Engineer: The target is small nuclear ribonucleoprotein Sm D2.
Target sequence: MSLLNKPKSEVTPEELQKREEEEFNTGPLSVLTQSVKNNTQVLINCRNNKKLLGRVKAFDRHCNMVLENVTEMWTEVPKSGKGKKKSKPVHKDRYISKMFLRGDSVIVVLRTYSSLASRGL
Starting binder sequence: PPPLEVLIPRDDLSEYFGNAREFRDYFDEIMEFLRRMGLSDGVERLRRVMKRLMREYARNNPDMSEEEREEVEEILRDQ

Predicted structure:
Amino acid sequence: MSLLNKPKSEVTPEELQKREEEEFNTGPLSVLTQSVKNNTQVLINCRNNKKLLGRVKAFDRHCNMVLENVTEMWTEVPKSGKGKKKSKPVHKDRYISKMFLRGDSVIVVLRTYSSLASRGL
Amino acid sequence: PPPLEVLIPRDDLSEYFGNAREFRDYFDEIMEFLRRMGLSDGVERLRRVMKRLMREYARNNPDMSEEEREEVEEILRDQ
């Protein structure tokens, strides 16, 4: 079994790098790779009921990310009213030029070839 | 138009949603956003992803009430 039992310690650094590149190009994380390569937007739906629309500058295998040109979007229900009626949700957003996002906050990442920028909102 | 690409980092969403209705409402909101953006073919792809995850949610919550189980089955059947 000499040819089939090559231990991992015999894998060259070049072979390791190629394997990692293939994983990011063809695996589930390719969504993020394509945002980096093509400067395209992704919509990130987070645990805290916030949506982030922006470009991925960098990421790792745990979906930790550096994002740029981010529009953060969320909905609030006003508390200041004392009425017993349901208050209507208010949509809010803000711009963040650059941010770090923890991967454990990410639920869904969506990418399209269409622009989701100012005209698409 | 190119197909919508979807990444779901975790397969088990039981920690995020208290019941099947919350799960569906979360994905329905995203689908509505996509419709407003003119990405209707992306909605169908996301719906299929949602159904796959709903089946996994049901497997991870064997203690759900009969009422909630019927709601899960209705969600899987109607879409």
Nothing here is measured: the structures are models, and each effect on binding is a computed call that rests on how a structure prediction model scored the interface.

The first round is Glu5→Lys + Phe33→Met. Glu5 sits on the binder's first strand, where it pairs backbone to backbone with the target's Arg111, packs against that residue and forms a salt bridge with it. Phe33, on the first helix, packs on the target's Leu43. Suppose both mutations are present. Is the result predicted to be a poorer binder?

Analyst: Yes, a poorer one is predicted, so the starting sequence remains the working design. The model can't place Lys5 or Met33 with any confidence, so no new contacts can be read. One likely factor is charge: lysine is positive, as is the target's Arg111, so a salt bridge would give way to repulsion. The round can't say how much Phe33→Met contributes.

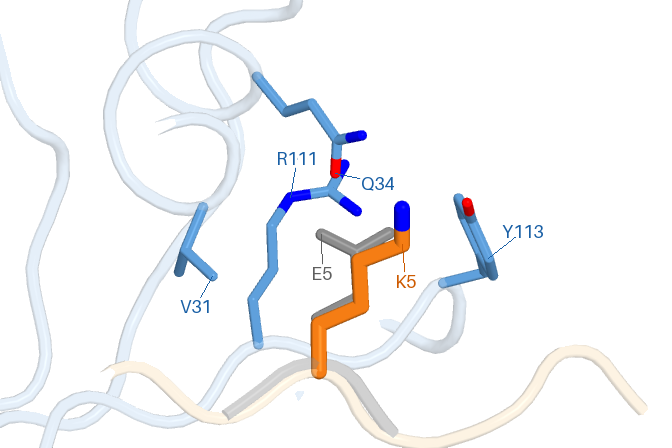
Glu5→Lys near the target's Val31, Gln34, Arg111 and Tyr113, with the old side chain in gray, the new one in orange and the target's residues in blue. Here and below, any dashes link polar atoms that lie close in one sampled model; the text goes by what most predictions agree on, which may be fewer bonds.

Engineer: Next is Glu32→Asp + Leu39→Val. Glu32 is on the first helix and has no lasting contact with the target. Leu39, in the loop after that helix, only grazes the target's Thr112, Ser114 and Leu116. Would this variant be expected to bind less well than the working design?

Analyst: No, it is predicted to bind better, and both mutations are carried forward. Yet Asp32 still has no lasting contact with the target, and Val39 merely brushes the target's Thr112 and Leu116. These contacts don't explain the gain, and the round can't say which mutation brings it.

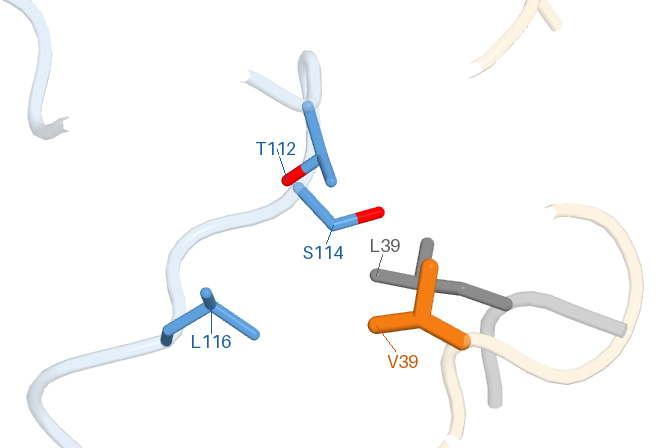
Leu39→Val near the target's Thr112, Ser114 and Leu116.

Engineer: Now Gly42→Phe. Gly42 lies at the second helix and has no steady contact with the target. Up, down or flat: how is binding predicted to change?

Analyst: Down, and by a large margin in the prediction. The working design keeps Gly42. Phe42 has no reliable position in the model. Glycine has no side chain and phenylalanine has a large one, so the likeliest trouble is bulk where there was none.

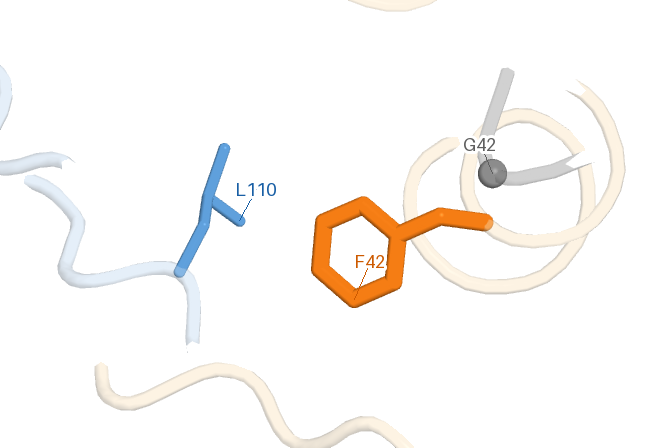
Gly42→Phe near the target's Leu110.

Engineer: Back to the first strand, with Glu5→Asp alone. This keeps the negative charge but shortens the side chain. Glu5 still has its backbone pairing, packing and salt bridge, all with the target's Arg111. What is your best estimate: does the mutation strengthen, weaken or preserve binding?

Analyst: It weakens binding, by this computed estimate, and Glu5 stays. Asp5 keeps both the backbone pairing and the salt bridge with the target's Arg111, but no longer packs against it. Elsewhere, the binder's Leu4 loses its packing on the target's Leu110, and Tyr26 loses a hydrogen bond to the backbone of the target's Cys46, while Tyr16 gains one to the backbone of Val106. A plausible reason is length: aspartate has the right charge but less side chain to lay against the arginine.

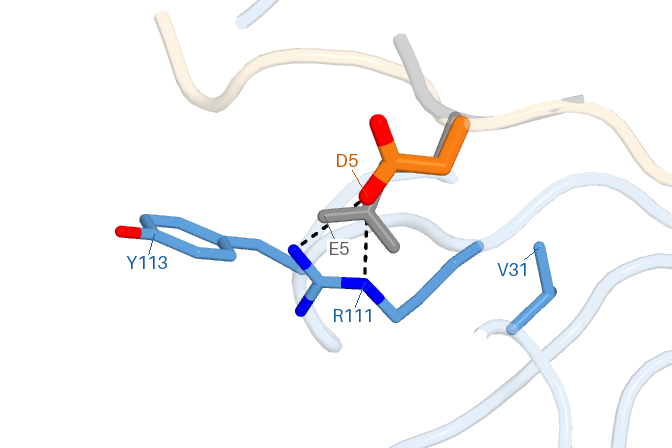
Glu5→Asp near the target's Val31, Arg111 and Tyr113.

Engineer: Two positions along the same strand is Leu7→Phe. Leu7 packs among the target's Pro28, Leu29, Val31, Leu32 and Val109, and pairs backbone to backbone with Val109. True or false: the mutation is predicted to strengthen binding.

Analyst: True, binding is predicted to improve, and Phe7 joins the working design. The backbone pairing with the target's Val109 survives. Phe7 still packs on Pro28, Leu29, Val31 and Val109, and it reaches Cys63 while giving up Leu32. The surroundings are mostly greasy, so a larger hydrophobic ring probably fills them better than leucine does.

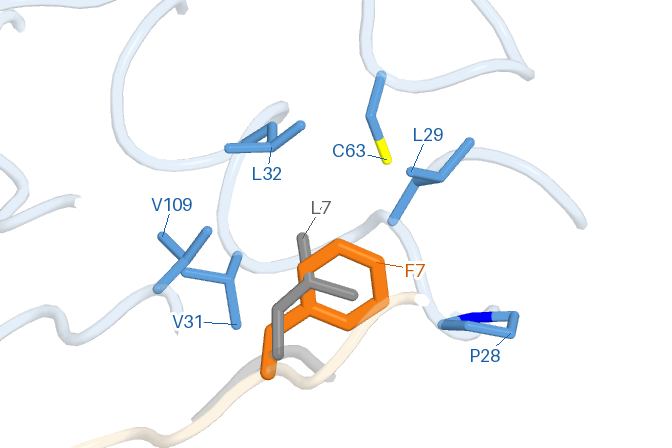
Leu7→Phe near the target's Pro28, Leu29, Val31, Leu32, Cys63 and Val109.

Engineer: The next round pairs Tyr26→Asn with Met37→Tyr, both on the first helix. Tyr26 packs on the target's Asn45 and Ile107, and its side chain hydrogen-bonds to the backbone of Cys46. Met37 packs on the target's Leu116 and Leu121, and its own backbone hydrogen-bonds to Arg119. Suppose both are present. Does the model expect a poorer binder?

Analyst: Yes, a much poorer one is predicted, and neither mutation is kept. Neither new side chain can be placed with confidence. Asparagine is smaller and more polar than tyrosine, so lost packing at position 26 may well matter, but the two mutations can't be separated here.

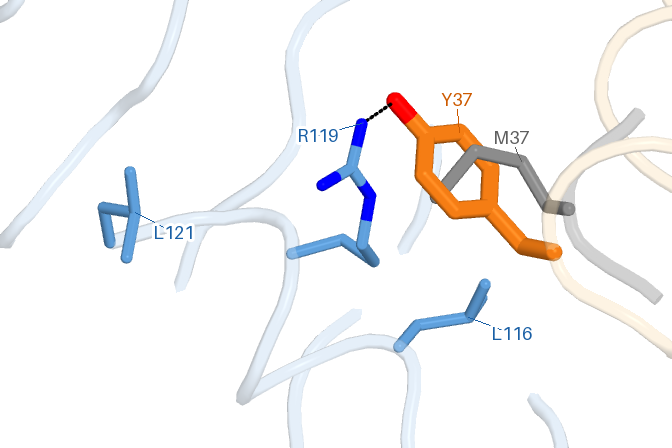
Met37→Tyr near the target's Leu116, Arg119 and Leu121.

Engineer: Tyr26→Asn returns, this time with Ile30→Leu. Tyr26 has the contacts just described. Ile30, one helical turn on, packs on the target's Asn45 and Val108. Is this variant predicted to bind less well than the working design?

Analyst: Yes, less well, according to the prediction, so Tyr26 and Ile30 both stay. Asn26 now has a visible role, hydrogen-bonding to the target's Asn45 and Asn49. Leu30 packs on Asn45, Lys51, Val108 and Leu110, which is broader contact than Ile30 had. Met37, though, loses its backbone hydrogen bond to Arg119. The likely cost is the tyrosine ring's packing on the target's Ile107, which new polar contacts don't seem to repay.

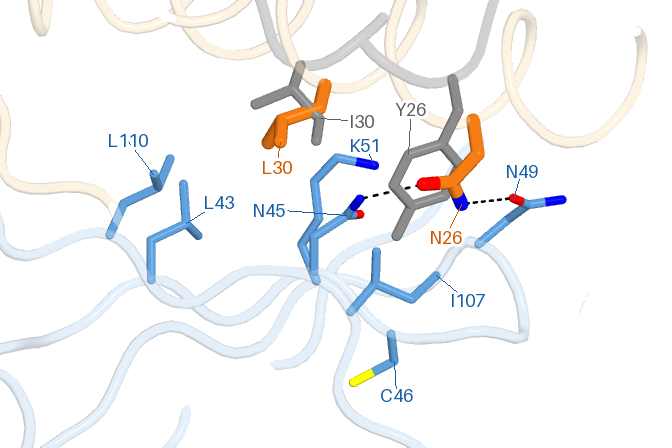
Tyr26→Asn + Ile30→Leu near the target's Leu43, Asn45, Cys46, Asn49, Lys51, Ile107 and Leu110.

Engineer: Now Ile8→Met + Phe33→Asp. Ile8, in the loop after the first strand, packs on the target's Val108. Phe33 packs on the target's Leu43, Lys51 and Met73. Up, down or flat: what is the predicted effect?

Analyst: Down, with a large predicted loss, and the working design is unchanged. Met8 still packs on the target's Val108. Asp33 forms a salt bridge with Lys51 and touches Leu121, but contact with Leu43 and Met73 is gone. Elsewhere in the binder, Phe17 loses Ile107, Phe27 loses Val108, and Tyr26 loses its hydrogen bond to the backbone of Cys46. A small charged group probably can't replace a ring against greasy residues, even with a lysine nearby, though Ile8→Met may share the blame.

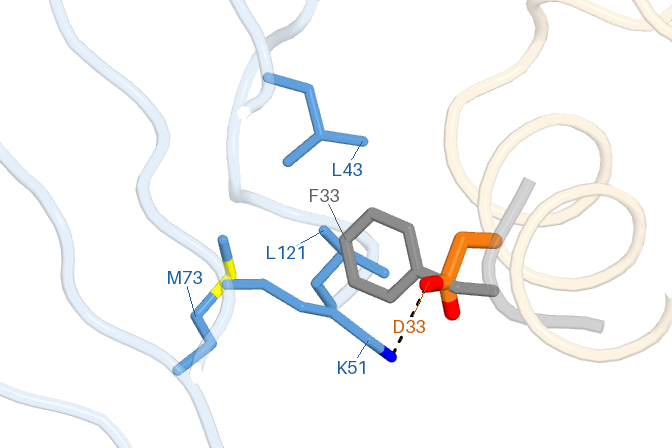
Phe33→Asp near the target's Leu43, Lys51, Met73 and Leu121.

Engineer: Next, Phe27→Trp, one aromatic for a larger one. Phe27 is on the first helix and packs on the target's Val108. What is your best estimate: stronger, weaker or preserved binding?

Analyst: Much weaker, by this computed estimate, so Phe27 stays. The model settles on no trustworthy position for Trp27. Both residues are aromatic, which points to size: the space beside the target's Val108 may not admit the larger ring system.

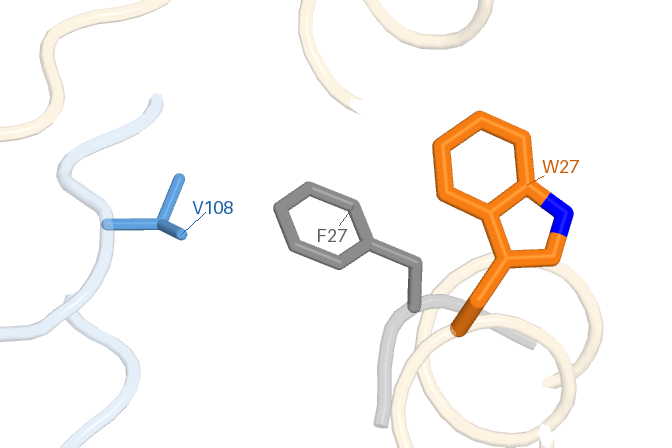
Phe27→Trp near the target's Val108.

Engineer: Pro2→Trp + Tyr16→Gln changes two loop positions. Pro2 packs on the target's Tyr113, and Tyr16 packs on the target's Arg47 and Ile107. True or false: this pair is predicted to strengthen binding.

Analyst: False; binding is predicted to get much weaker, and both original residues remain. Neither Trp2 nor Gln16 has a dependable pose. Glutamine lacks the aromatic ring that tyrosine lays against the target's Arg47 and Ile107, which could account for part of the loss. The share due to Pro2→Trp is unknown.

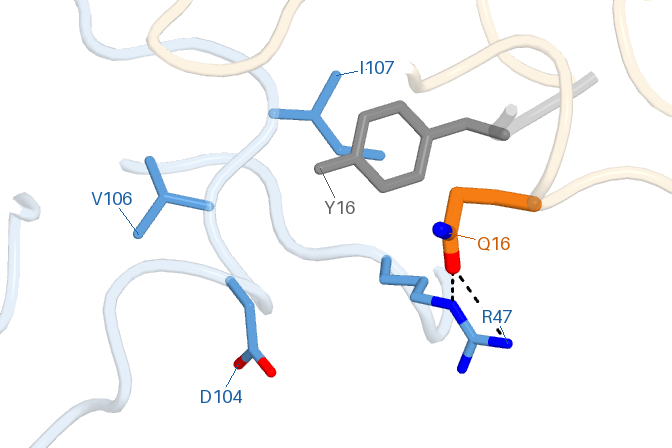
Tyr16→Gln near the target's Arg47, Asp104, Val106 and Ile107.

Engineer: Then Arg36→Gly + Val39→Ala. Arg36, late in the first helix, skims the target's His91, and Val39 skims Leu116. Suppose both are trimmed this way. Is a poorer binder predicted?

Analyst: Yes, a poorer one is predicted, and Arg36 and Val39 are retained. Neither replacement has a steady contact with the target. Both side chains are smaller and so reach less far, but the contacts lost were faint to begin with and explain the result only weakly. The two mutations remain entangled.

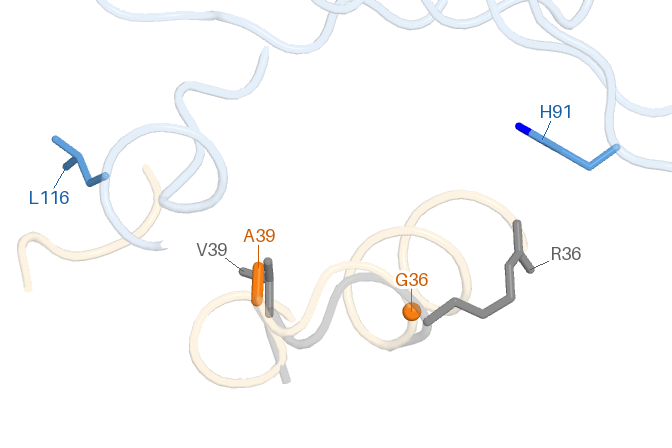
Val39→Ala + Arg36→Gly near the target's His91 and Leu116.

Engineer: Position 26 again, now alone: Tyr26→Ser. The tyrosine packs on the target's Asn45 and Ile107 and hydrogen-bonds to the backbone of Cys46. Is the serine variant predicted to bind less well than the working design?

Analyst: Yes, far less well in the prediction, so Tyr26 stays. Ser26 does hydrogen-bond to the target's Asn45, and the binder's Phe27 picks up Ile107. Against that, Phe33 loses Lys51 and Met37 loses Leu121. Serine keeps a hydroxyl but has no ring, so the missing aromatic bulk is the likely problem.

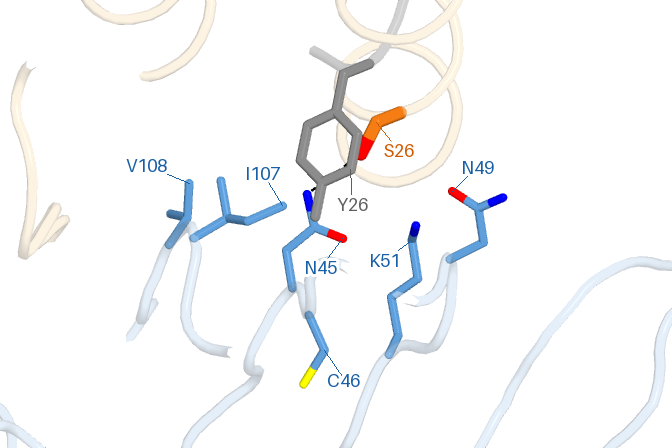
Tyr26→Ser near the target's Asn45, Cys46, Asn49, Lys51, Ile107 and Val108.

Engineer: Now Met37→Leu, at the far end of the first helix. Met37 packs on the target's Leu116 and Leu121, with a backbone hydrogen bond to Arg119. Up, down or flat?

Analyst: Flat: the prediction is about the same, and the working design keeps methionine. Leu37 packs on the target's Arg119 instead, and the earlier contacts aren't seen. That shift alone would suggest a loss, so the contacts don't explain the result. Still, both side chains are hydrophobic and similar in size, which fits a mild swap.

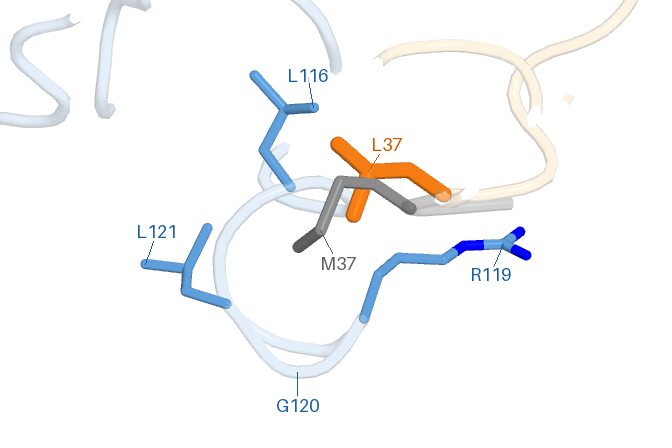
Met37→Leu near the target's Leu116, Arg119, Gly120 and Leu121.

Engineer: Tyr26→Val tries a greasy side chain where serine was polar. The tyrosine's contacts are as before: the target's Asn45 and Ile107, plus the backbone of Cys46. Best estimate: does it strengthen, weaken or preserve binding?

Analyst: It weakens binding greatly, by this computed estimate, and Tyr26 is kept. Val26 scarcely reaches the target's Asn45. The binder's Tyr16 gains packing on Val106 and a hydrogen bond to its backbone, with no sign that this compensates. Valine is hydrophobic but small and can't hydrogen-bond through its side chain, so it probably loses both halves of what tyrosine does.

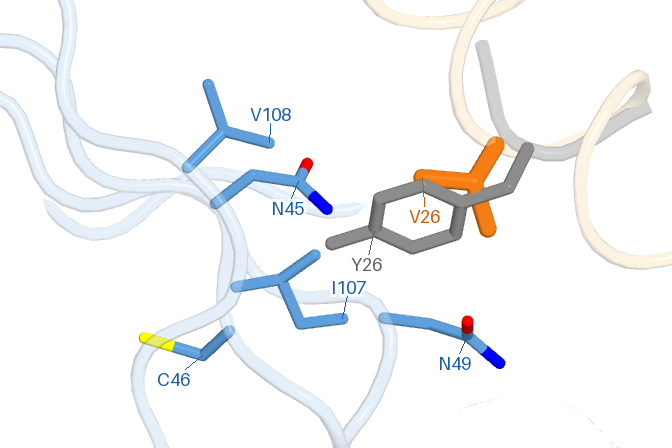
Tyr26→Val near the target's Asn45, Cys46, Asn49, Ile107 and Val108.

Engineer: Ile30→Ser comes next. Ile30 packs on the target's Asn45 and Val108. True or false: serine is predicted to strengthen binding here.

Analyst: False; binding is predicted to become much weaker, and Ile30 stays. Ser30 can't be positioned reliably. Serine is small and polar, so it likely gives up the hydrophobic packing against the target's Val108.

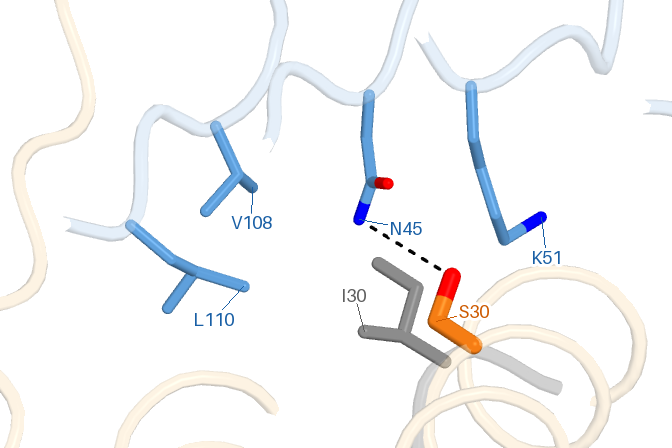
Ile30→Ser near the target's Asn45, Lys51, Val108 and Leu110.

Engineer: Glu5→Pro revisits the strand. Glu5 has its backbone pairing, packing and salt bridge with the target's Arg111. Suppose proline is there instead. Is a poorer binder predicted?

Analyst: Yes, a much poorer one is predicted, and Glu5 stays. Pro5 has no confident placement. Proline has no charge to offer the target's Arg111, and its backbone is less able to hydrogen-bond, so both kinds of contact are probably compromised.

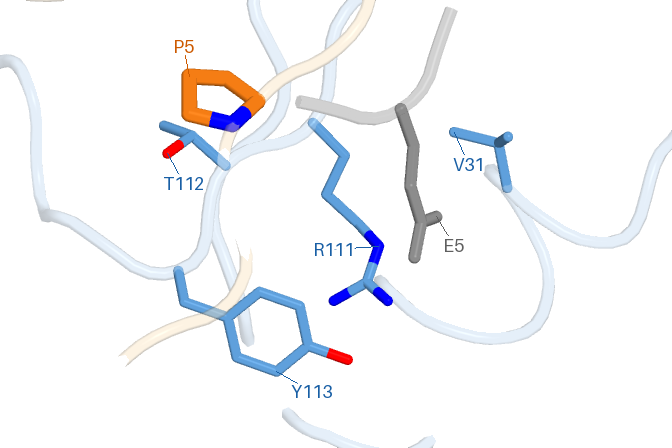
Glu5→Pro, laid onto the earlier design's pose, near the target's Val31, Arg111, Thr112 and Tyr113.

Engineer: Ile8→Val trims a single carbon from the residue that packs on the target's Val108. Is it predicted to bind less well than the working design?

Analyst: No, it is predicted to bind better, and Val8 is carried forward. It still packs on the target's Val108. Around it, the binder's Leu13 gains packing on Ile107, and Tyr16 gains a hydrogen bond to the backbone of Asp104, while Phe17 loses Ile107 and Met37 loses Leu121. The slightly smaller side chain may let its neighbours settle differently, but that is a tentative reading.

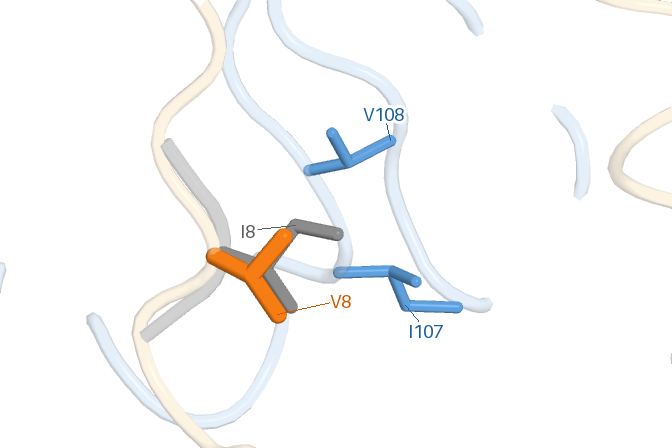
Ile8→Val near the target's Ile107 and Val108.

Engineer: So which sequence is the overall best?

Analyst: The one that carries Leu7→Phe, Ile8→Val, Glu32→Asp and Leu39→Val. It is predicted to bind far better than the start.
Final binder sequence: PPPLEVFVPRDDLSEYFGNAREFRDYFDEIMDFLRRMGVSDGVERLRRVMKRLMREYARNNPDMSEEEREEVEEILRDQ

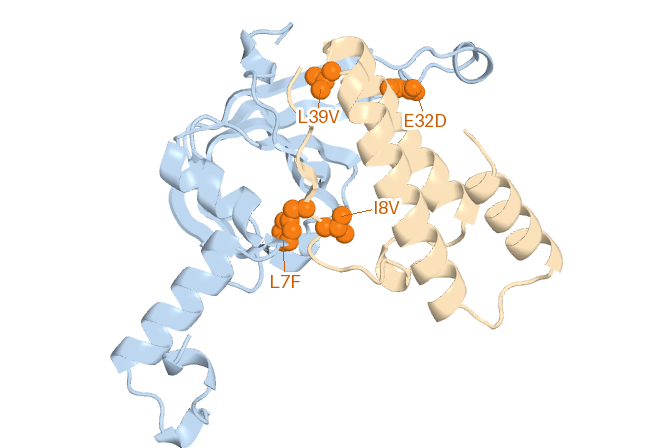
The whole final complex, with the target in pale blue, the binder in pale orange and the side chains that differ from the start as orange spheres.

Engineer: What does this target want from a binder?

Analyst: The predictions favor a strand and a helix working together. On the strand, position 5 calls for glutamate, with both the charge and the length to engage the target's Arg111; aspartate falls short, and proline does far worse. Position 7 favors a large hydrophobic ring among the target's Pro28, Leu29, Val31, Leu32, Cys63 and Val109. Just after it, position 8 favors compact valine against Val108.

On the helix, position 26 wants tyrosine, which combines packing on Asn45 and Ile107 with hydrogen bonding to the target's backbone. Serine and valine each supply only part of that and fare badly alone; asparagine also loses, though only tested in pairs. Position 27 favors phenylalanine over bulkier tryptophan, and position 30 wants a hydrophobic residue, not serine. Position 33 appears to want phenylalanine near Leu43, Lys51 and Met73, though its replacements were never tested alone. Position 37 accepts methionine or leucine.

What to avoid is polar or undersized replacements in the greasy parts of the interface, positive charge facing Arg111, and bulk at Gly42. A new hydrogen bond or salt bridge doesn't reliably pay for lost packing. Some doubt remains: Pro2 and Tyr16 were changed only together, as were Arg36→Gly and Val39→Ala, and the gain from Glu32→Asp with Leu39→Val can't be assigned to either one.